The target was a DUF3240 domain-containing protein from the Rhizobium/Agrobacterium group.

Target sequence: MTHLIEILLPVTETFGQAVLGDIRSELTHRFGGVTLHVNAPAEGLWKDGREVETDSIVVVEVMTDEIDRGWWANYRKALEQRFSQEEIVIRASQVERL

Starting nanobody, numbered sequentially along its chain: EVQLVESGGGLVQAGGFLRLSCELRGSTFSGYYMAWFRQAPGKEREFVAGMFFTTEYAEFVKGRFTISRDNAKSTVYLQMSSLKPEDTAIYFCARAFFPDPDNPEDGFLYWGRGTQVTVSS

Here is the predicted structure of the unmutated complex.
Amino acid sequence: MTHLIEILLPVTETFGQAVLGDIRSELTHRFGGVTLHVNAPAEGLWKDGREVETDSIVVVEVMTDEIDRGWWANYRKALEQRFSQEEIVIRASQVERL
Amino acid sequence: EVQLVESGGGLVQAGGFLRLSCELRGSTFSGYYMAWFRQAPGKEREFVAGMFFTTEYAEFVKGRFTISRDNAKSTVYLQMSSLKPEDTAIYFCARAFFPDPDNPEDGFLYWGRGTQVTVSS
């Protein structure tokens, strides 16, 4: 059974990019691959002429057949320290790999 | 650029003490696993001690060496006591990928240049 692990990271153009590189490398090493989803900054002019900027939101995805819950708990705590956050969200769902 | 700078090595008599230091430059220090390795001439590099939430030690140094860290200085230390001639080696600091508890030596990404420790009999 395959699981999709998603990690929500508070990475912006000016914050967290080096740490994101480290996360990519270490997850690739452990799991063989990782996908990063970076929301593009919203380019928009509202009808009143205001520009709206959205923060870059990075979702890191890993697919794995088994979840080592101890490892993931410790990894979450490590990420919380790297980003100085009280909580980093890590979630898992079941997926079918076609 | 990530750099690890070791210091504190030297020549010491058997039974003596040394404190090694390793400063991490150019990177976040908190939230990363730090370790010490050593390599004697003609031998494979071997794990000595590692630290993240808890500490881990190779069996051959248990009770004689202590790893610690100072987050404010971005520095990890190795306090070595009861030194033996067999401890003679170049000691390397490393910053790791987050470790697998079953394979604590796996995934070290950045290495220092090393500091020489020589223990005379």

Structures and outcomes alike were computed, not measured: each effect on binding is a judgement based on how a structure prediction model scored the interface.

The first candidate carried S30T/F53M, with the starting design as the parent. Ser30, in CDR1, had only grazed the target's Gln81 and Arg82, while Phe53, in CDR2, had lain against the target's Asn74 and Lys77. The affinity of the S30T/F53M variant, set against the parent, was predicted to come out about even, so the parent stayed. Thr30 now rested on Gln81, as did the unchanged Phe52, but Met53 kept only a slight touch on Gln81. The gains there may have offset the lost aromatic contact.

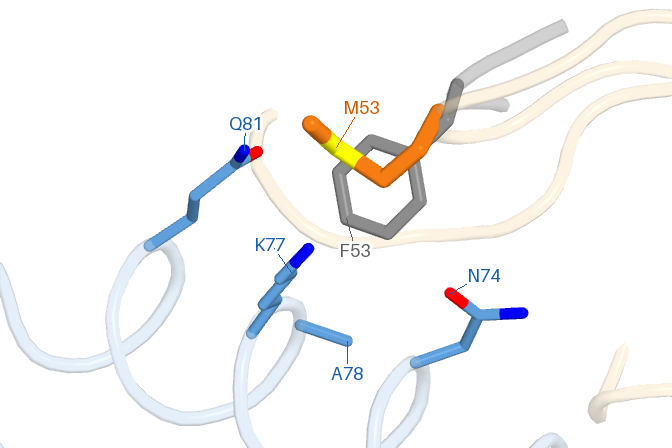
Close-up of F53M near target Asn74, Lys77, Ala78 and Gln81, with the old side chain gray, the new one orange and the target's residues blue. In every panel, a dashed line is a polar contact in that particular model; the text goes by what most predictions agree on, which may be fewer bonds.

Another candidate combined G31Q/Y32W/F97L/L109M. In CDR1, the backbone of Gly31 had hydrogen-bonded to target Gln81 and Arg82, and Tyr32 had hydrogen-bonded to target Asp22 while packing against Asp22 and Arg82. In CDR3, Phe97 had covered target Ser25, Glu26 and His29, and Leu109 had come marginally close to Asp22. It was the G31Q/Y32W/F97L/L109M variant whose binding was assessed here, and that binding was predicted to be far weaker than the parent's, which was kept. The model reached no reliable placement, so no new contacts can be described. Added bulk at positions 31 and 32 may have crowded the interface.

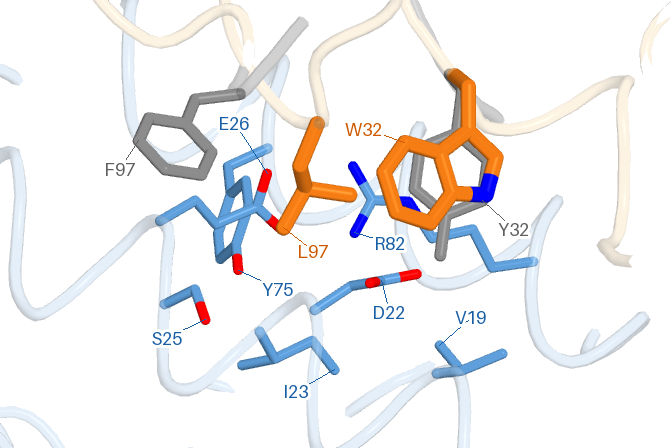
Close-up of F97L and Y32W, the variant laid onto the parent's pose, near target Asp22, Ser25, Glu26 and Arg82.

Next came T28S/G31T/F97L/D100P. Thr28 had made marginal contact with target Val19 and Arg82, Gly31 and Phe97 had the roles already described, and Asp100, in CDR3, had formed a salt bridge with target Arg30. Introducing T28S/G31T/F97L/D100P was predicted to lower affinity greatly, and the parent remained. Again the modelled pose was too uncertain to read. One plausible factor is that proline, being uncharged, could not replace the salt bridge of Asp100.

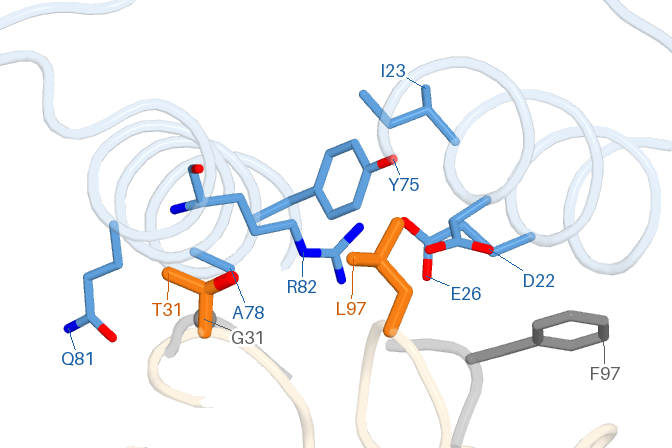
Close-up of F97L and G31T, the variant laid onto the parent's pose, near target Asp22, Glu26, Gln81 and Arg82.

The F29L/Y33A/F53S/F98G candidate changed two CDR1 residues, Phe29 and Tyr33, that had no steady contact with the target. Phe53 had packed on target Asn74 and Lys77. Phe98, in CDR3, had made a backbone hydrogen bond to Glu26 and packed on Trp71, Asn74, Tyr75 and Ala78. The affinity of this variant was predicted to come out ahead, and all four mutations passed into the new parent. Ser53 only brushed Asn74, and Gly98 touched nothing steadily. Instead, Pro99 now packed on Trp71, Asn74 and Tyr75, though its backbone hydrogen bond to Trp71 and Asp106's hydrogen bond to His29 were lost. Removing the large side chain at 98 may have made room for Pro99, but the four effects cannot be separated.

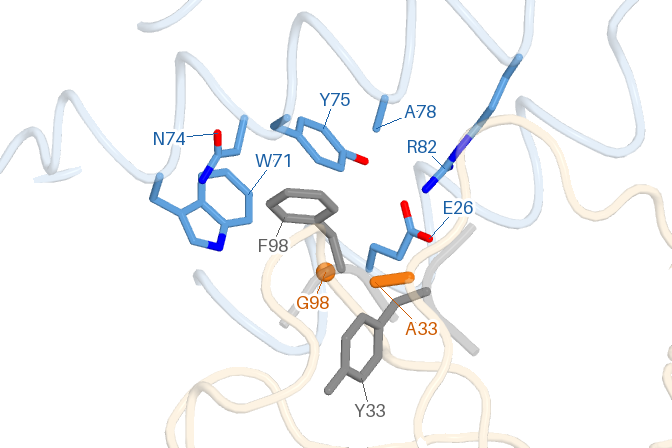
Close-up of F98G and Y33A near target Glu26, Trp71, Asn74, Tyr75 and Ala78.

F97L/P99G followed. In the current parent, Phe97 packed on target Glu26 and His29, and Pro99 on Trp71, Asn74 and Tyr75. It was the F97L/P99G variant whose binding was assessed, and it was predicted to be weaker than the parent's, so neither mutation was kept. Leu97 held Glu26 and His29 and added Ser25, while Gly99 made no steady contact. Asp106 exchanged its backbone hydrogen bond to His29 for one from its side chain. The likely cost was the nonpolar surface of Pro99, which glycine lacks.

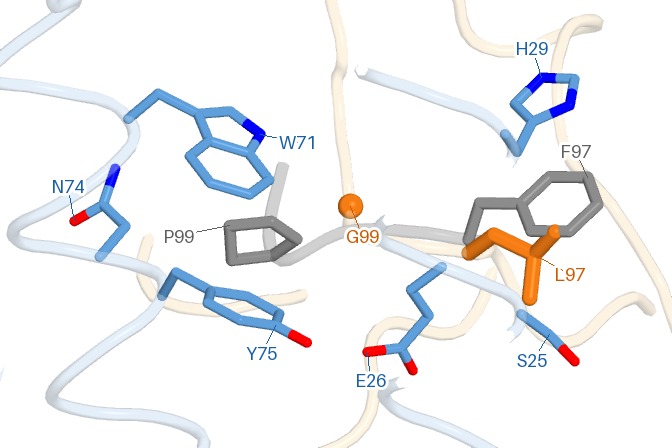
Close-up of F97L and P99G near target Ser25, Glu26, His29, Trp71, Asn74 and Tyr75.

The Y32R/A96P candidate replaced Tyr32, still bonded to target Asp22 and packed on Asp22 and Arg82, and Ala96, a CDR3 residue that just reached Glu26. Introducing Y32R/A96P was predicted to lower affinity greatly; the parent stood. The contacts could not be resolved with confidence. Arginine gives up tyrosine's aromatic ring and brings a positive charge towards Arg82, which may have hurt.

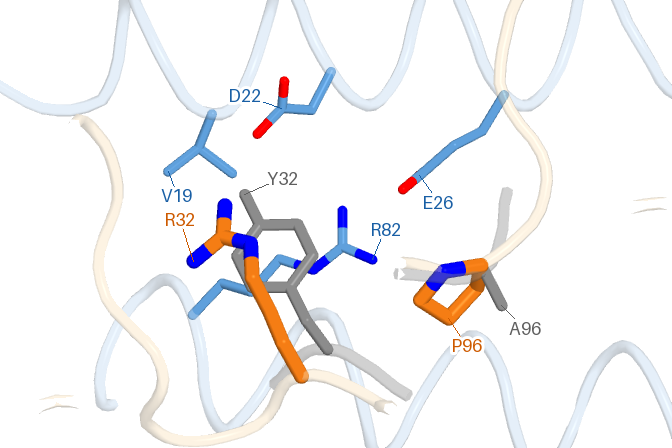
Close-up of Y32R and A96P, the variant laid onto the parent's pose, near target Val19, Asp22, Glu26 and Arg82.

G31T/F97Y/N103Y/D106Q altered Gly31 and Phe97 along with two more CDR3 residues. Asn103 had lightly touched target Arg30 and Trp71. Asp106 had made a backbone hydrogen bond to His29, a salt bridge with Arg30 and a hydrogen bond to Trp71. The affinity of this variant was predicted to come out far behind, leaving the parent unchanged. No dependable pose emerged. Glutamine is neutral, so the loss of the Arg30 salt bridge may have contributed.

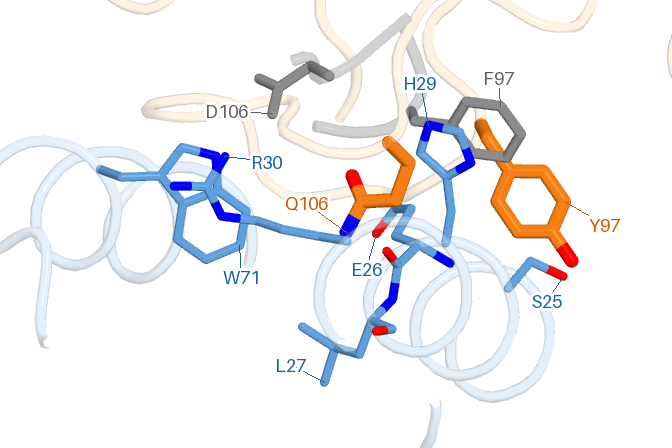
Close-up of F97Y and D106Q, the variant laid onto the parent's pose, near target Ser25, His29, Arg30 and Trp71.

With Y32E/F52I/R95K/F97Y, mutations fell in all three loops. Besides Tyr32 and Phe97, they replaced Phe52, in CDR2, which had packed on target Lys77, Ala78 and Gln81, and Arg95, in CDR3, which had formed a salt bridge with Asp22. It was this variant whose binding was assessed, and it was predicted to be far weaker than the parent's, which was retained. The model gave no trustworthy view of the new contacts. A negative glutamate at 32 would probably be repelled by Asp22.

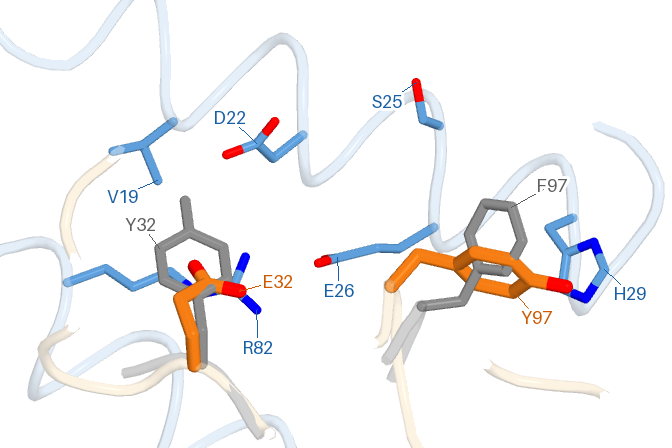
Close-up of F97Y and Y32E, the variant laid onto the parent's pose, near target Asp22, Glu26, His29 and Arg82.

G31A/E105Y paired a small change at Gly31, whose backbone bonded to target Gln81 and Arg82, with the loss of Glu105, a CDR3 residue in a salt bridge with Arg30. Introducing G31A/E105Y was predicted to lower affinity greatly, and the parent carried on. Its pose was unreliable. Tyrosine is neutral and could not maintain the salt bridge at 105; whether alanine's extra methyl group also mattered is unresolved.

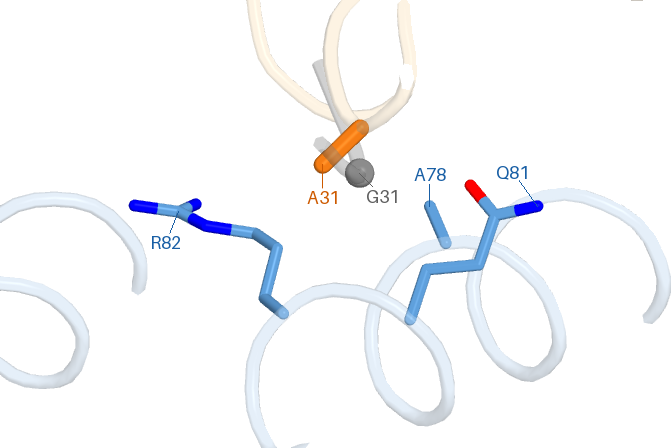
Close-up of G31A near target Ala78, Gln81 and Arg82.

Y32D/N103Y again replaced Tyr32, the partner of target Asp22 and Arg82, together with Asn103, which had lightly touched Arg30 and Trp71. The affinity of this variant was predicted to come out far behind the parent, which was kept. The modelled complex was too uncertain to interpret. Aspartate at 32 would bring a negative charge towards Asp22, a plausible source of repulsion.

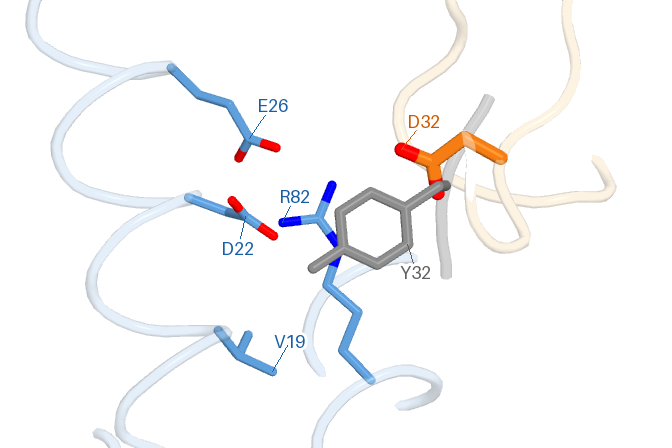
Close-up of Y32D near target Val19, Asp22, Glu26 and Arg82.

R95H/F97H put histidine in place of Arg95, which held the salt bridge with target Asp22, and of Phe97, which packed on Glu26 and His29. It was the R95H/F97H variant whose binding was assessed, and it was predicted to be far weaker than the parent's; neither mutation went forward. No firm pose was available. Histidine is shorter than arginine and often neutral, so it may have been a poor substitute in the salt bridge.

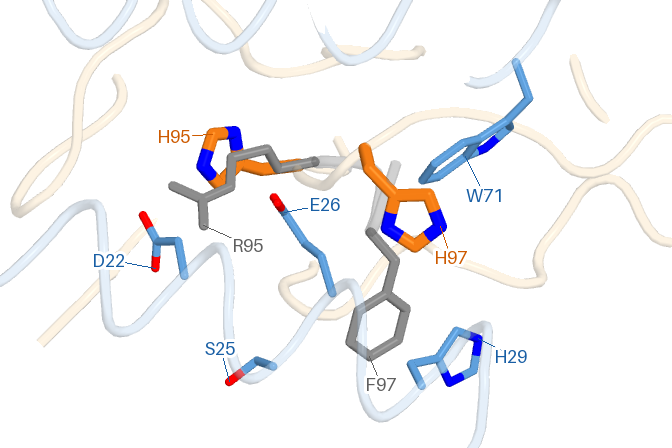
Close-up of F97H and R95H, the variant laid onto the parent's pose, near target Asp22, Ser25, Glu26 and His29.

The Y32R/D100Y candidate replaced Tyr32 and Asp100, the latter now hydrogen-bonded to target Asn74. Introducing Y32R/D100Y was predicted to lower affinity greatly, so the parent persisted. This time the contacts were visible. Arg32 formed a salt bridge with Asp22 and packed on Arg82, but with like charges close together. Tyr100 hydrogen-bonded to Asn74 and the backbone of Gly70, and packed on Trp71 and Asn74. Arg95 gained a salt bridge with Glu26 while also nearing Arg82. Repulsion around Arg82 may have played a part, but the contacts do not fully explain so large a predicted loss.

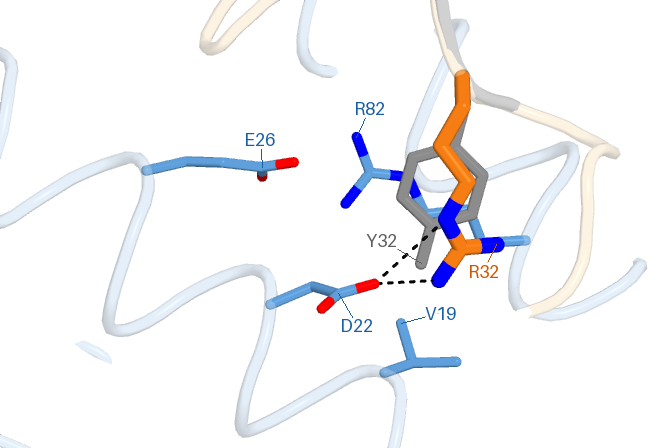
Close-up of Y32R near target Val19, Asp22, Glu26 and Arg82.

G31S/F97L/D100P/N103D changed Gly31, with its backbone bonds to target Gln81 and Arg82; Phe97, on Glu26 and His29; Asp100, bonded to Asn74; and Asn103, close to Arg30 and Trp71. The affinity of this variant was predicted to come out far behind, and the parent was unchanged. The new interface could not be placed confidently. Proline's nonpolar side chain could not replace the hydrogen bond of Asp100, one possible contribution among four.

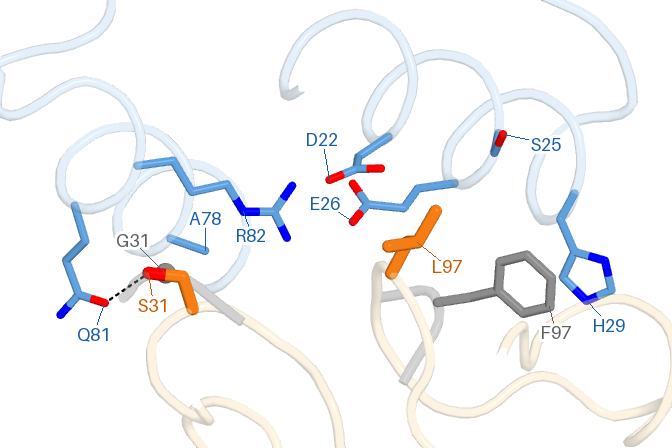
Close-up of F97L and G31S near target Ser25, Glu26, His29, Gln81 and Arg82.

S30Y/P99R changed Ser30, at the edge of target Gln81 and Arg82, and Pro99, which packed on Trp71, Asn74 and Tyr75. It was the S30Y/P99R variant whose binding was assessed, and it was predicted to be far weaker than the parent's, which stayed in place. Tyr30 did pack on Gln81, Asp100 formed a salt bridge with Arg30, and Leu109 packed on Ser25 and His29. But Arg99 only skimmed Trp71 and Asn74, and the backbone hydrogen bonds from Gly31 to Gln81 and from Asp106 to His29 disappeared. Charged arginine probably suited the surface around Trp71 less well than compact, nonpolar proline.

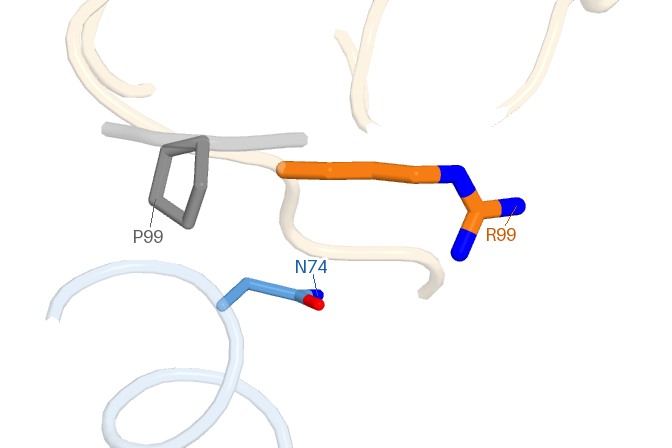
Close-up of P99R near target Asn74, with the old binder laid onto the new pose.

F97L/F108Y joined a mutation at Phe97, packed on target Glu26 and His29, to one at Phe108, a CDR3 residue without steady target contact. Introducing F97L/F108Y was predicted to raise affinity, and both mutations entered the new parent. Leu97 packed on Ser25, Glu26 and His29, Glu105 gained a backbone hydrogen bond to His29, and Tyr108 still made no steady contact. Leucine may have preserved the nonpolar cover while reaching Ser25, although the pair cannot be untangled.

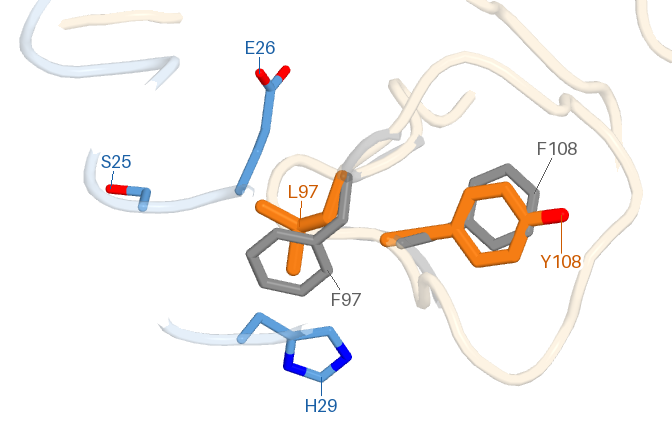
Close-up of F97L and F108Y near target Ser25, Glu26 and His29.

G107D/L109D placed two aspartates late in CDR3, where Gly107 had barely reached target His29 and Leu109 had barely reached Ser25. The affinity of the G107D/L109D variant was predicted to come out ahead of the parent, so both mutations were adopted. Asp107 hydrogen-bonded to His29, while Asp109 had no steady contact. Hydrogen bonds from Asp100 to Asn74 and from the backbones of Glu105 and Asp106 to His29 were lost. The new polar partner for His29 may have helped, but the contacts alone do not settle why the balance was favorable.

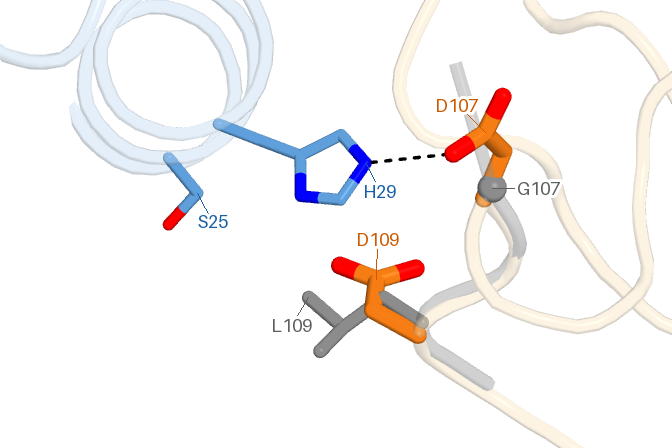
Close-up of G107D and L109D near target Ser25 and His29.

This last parent was the best design overall, with predicted binding far stronger than that of the starting nanobody.

Best design: EVQLVESGGGLVQAGGFLRLSCELRGSTLSGYAMAWFRQAPGKEREFVAGMFSTTEYAEFVKGRFTISRDNAKSTVYLQMSSLKPEDTAIYFCARALGPDPDNPEDDYDYWGRGTQVTVSS

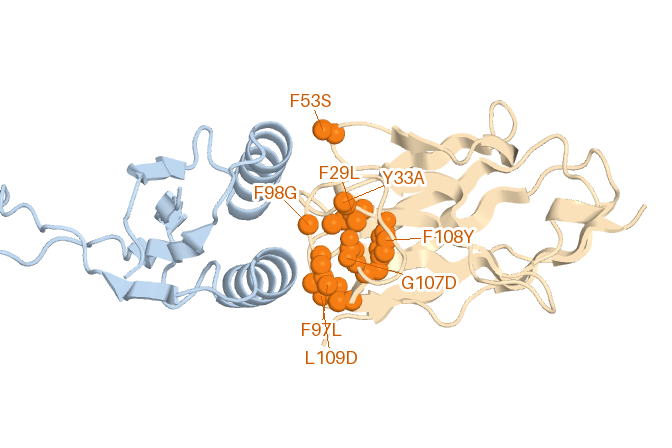
The whole final complex, with the target pale blue, the binder pale orange and the side chains that differ from the start shown as orange spheres.

For this target, the predictions favored a CDR1 anchor made of Gly31 and Tyr32. Gly31 offered backbone hydrogen bonds to Gln81 and Arg82, and every tested replacement, even alanine, accompanied a large predicted loss. Tyr32 joined polar and aromatic contact beside Asp22 and Arg82; tryptophan, arginine, glutamate and aspartate all appeared in much weaker candidates. Arg95 supplied a positive charge for Asp22, and neither lysine nor histidine appeared in a successful replacement. Each of these changes had companions, so the individual costs remain uncertain.

In CDR3, position 97 favored a nonpolar side chain over Ser25, Glu26 and His29. Leucine featured in both a gain and several losses, so its effect depended on its companions or was masked by them. Pro99 suited the surface of Trp71, Asn74 and Tyr75 better than glycine or arginine did in the pairs tried, and a small residue at 98 was compatible with that contact. Aspartate at 107 offered His29 a polar partner. Phe52 was best left covering Lys77, Ala78 and Gln81, since its one replacement came in a much weaker candidate. The predictions advise against adding bulk at 31, negative charge at 32, or arginine at 99, and they caution that extra visible contacts do not guarantee stronger predicted binding.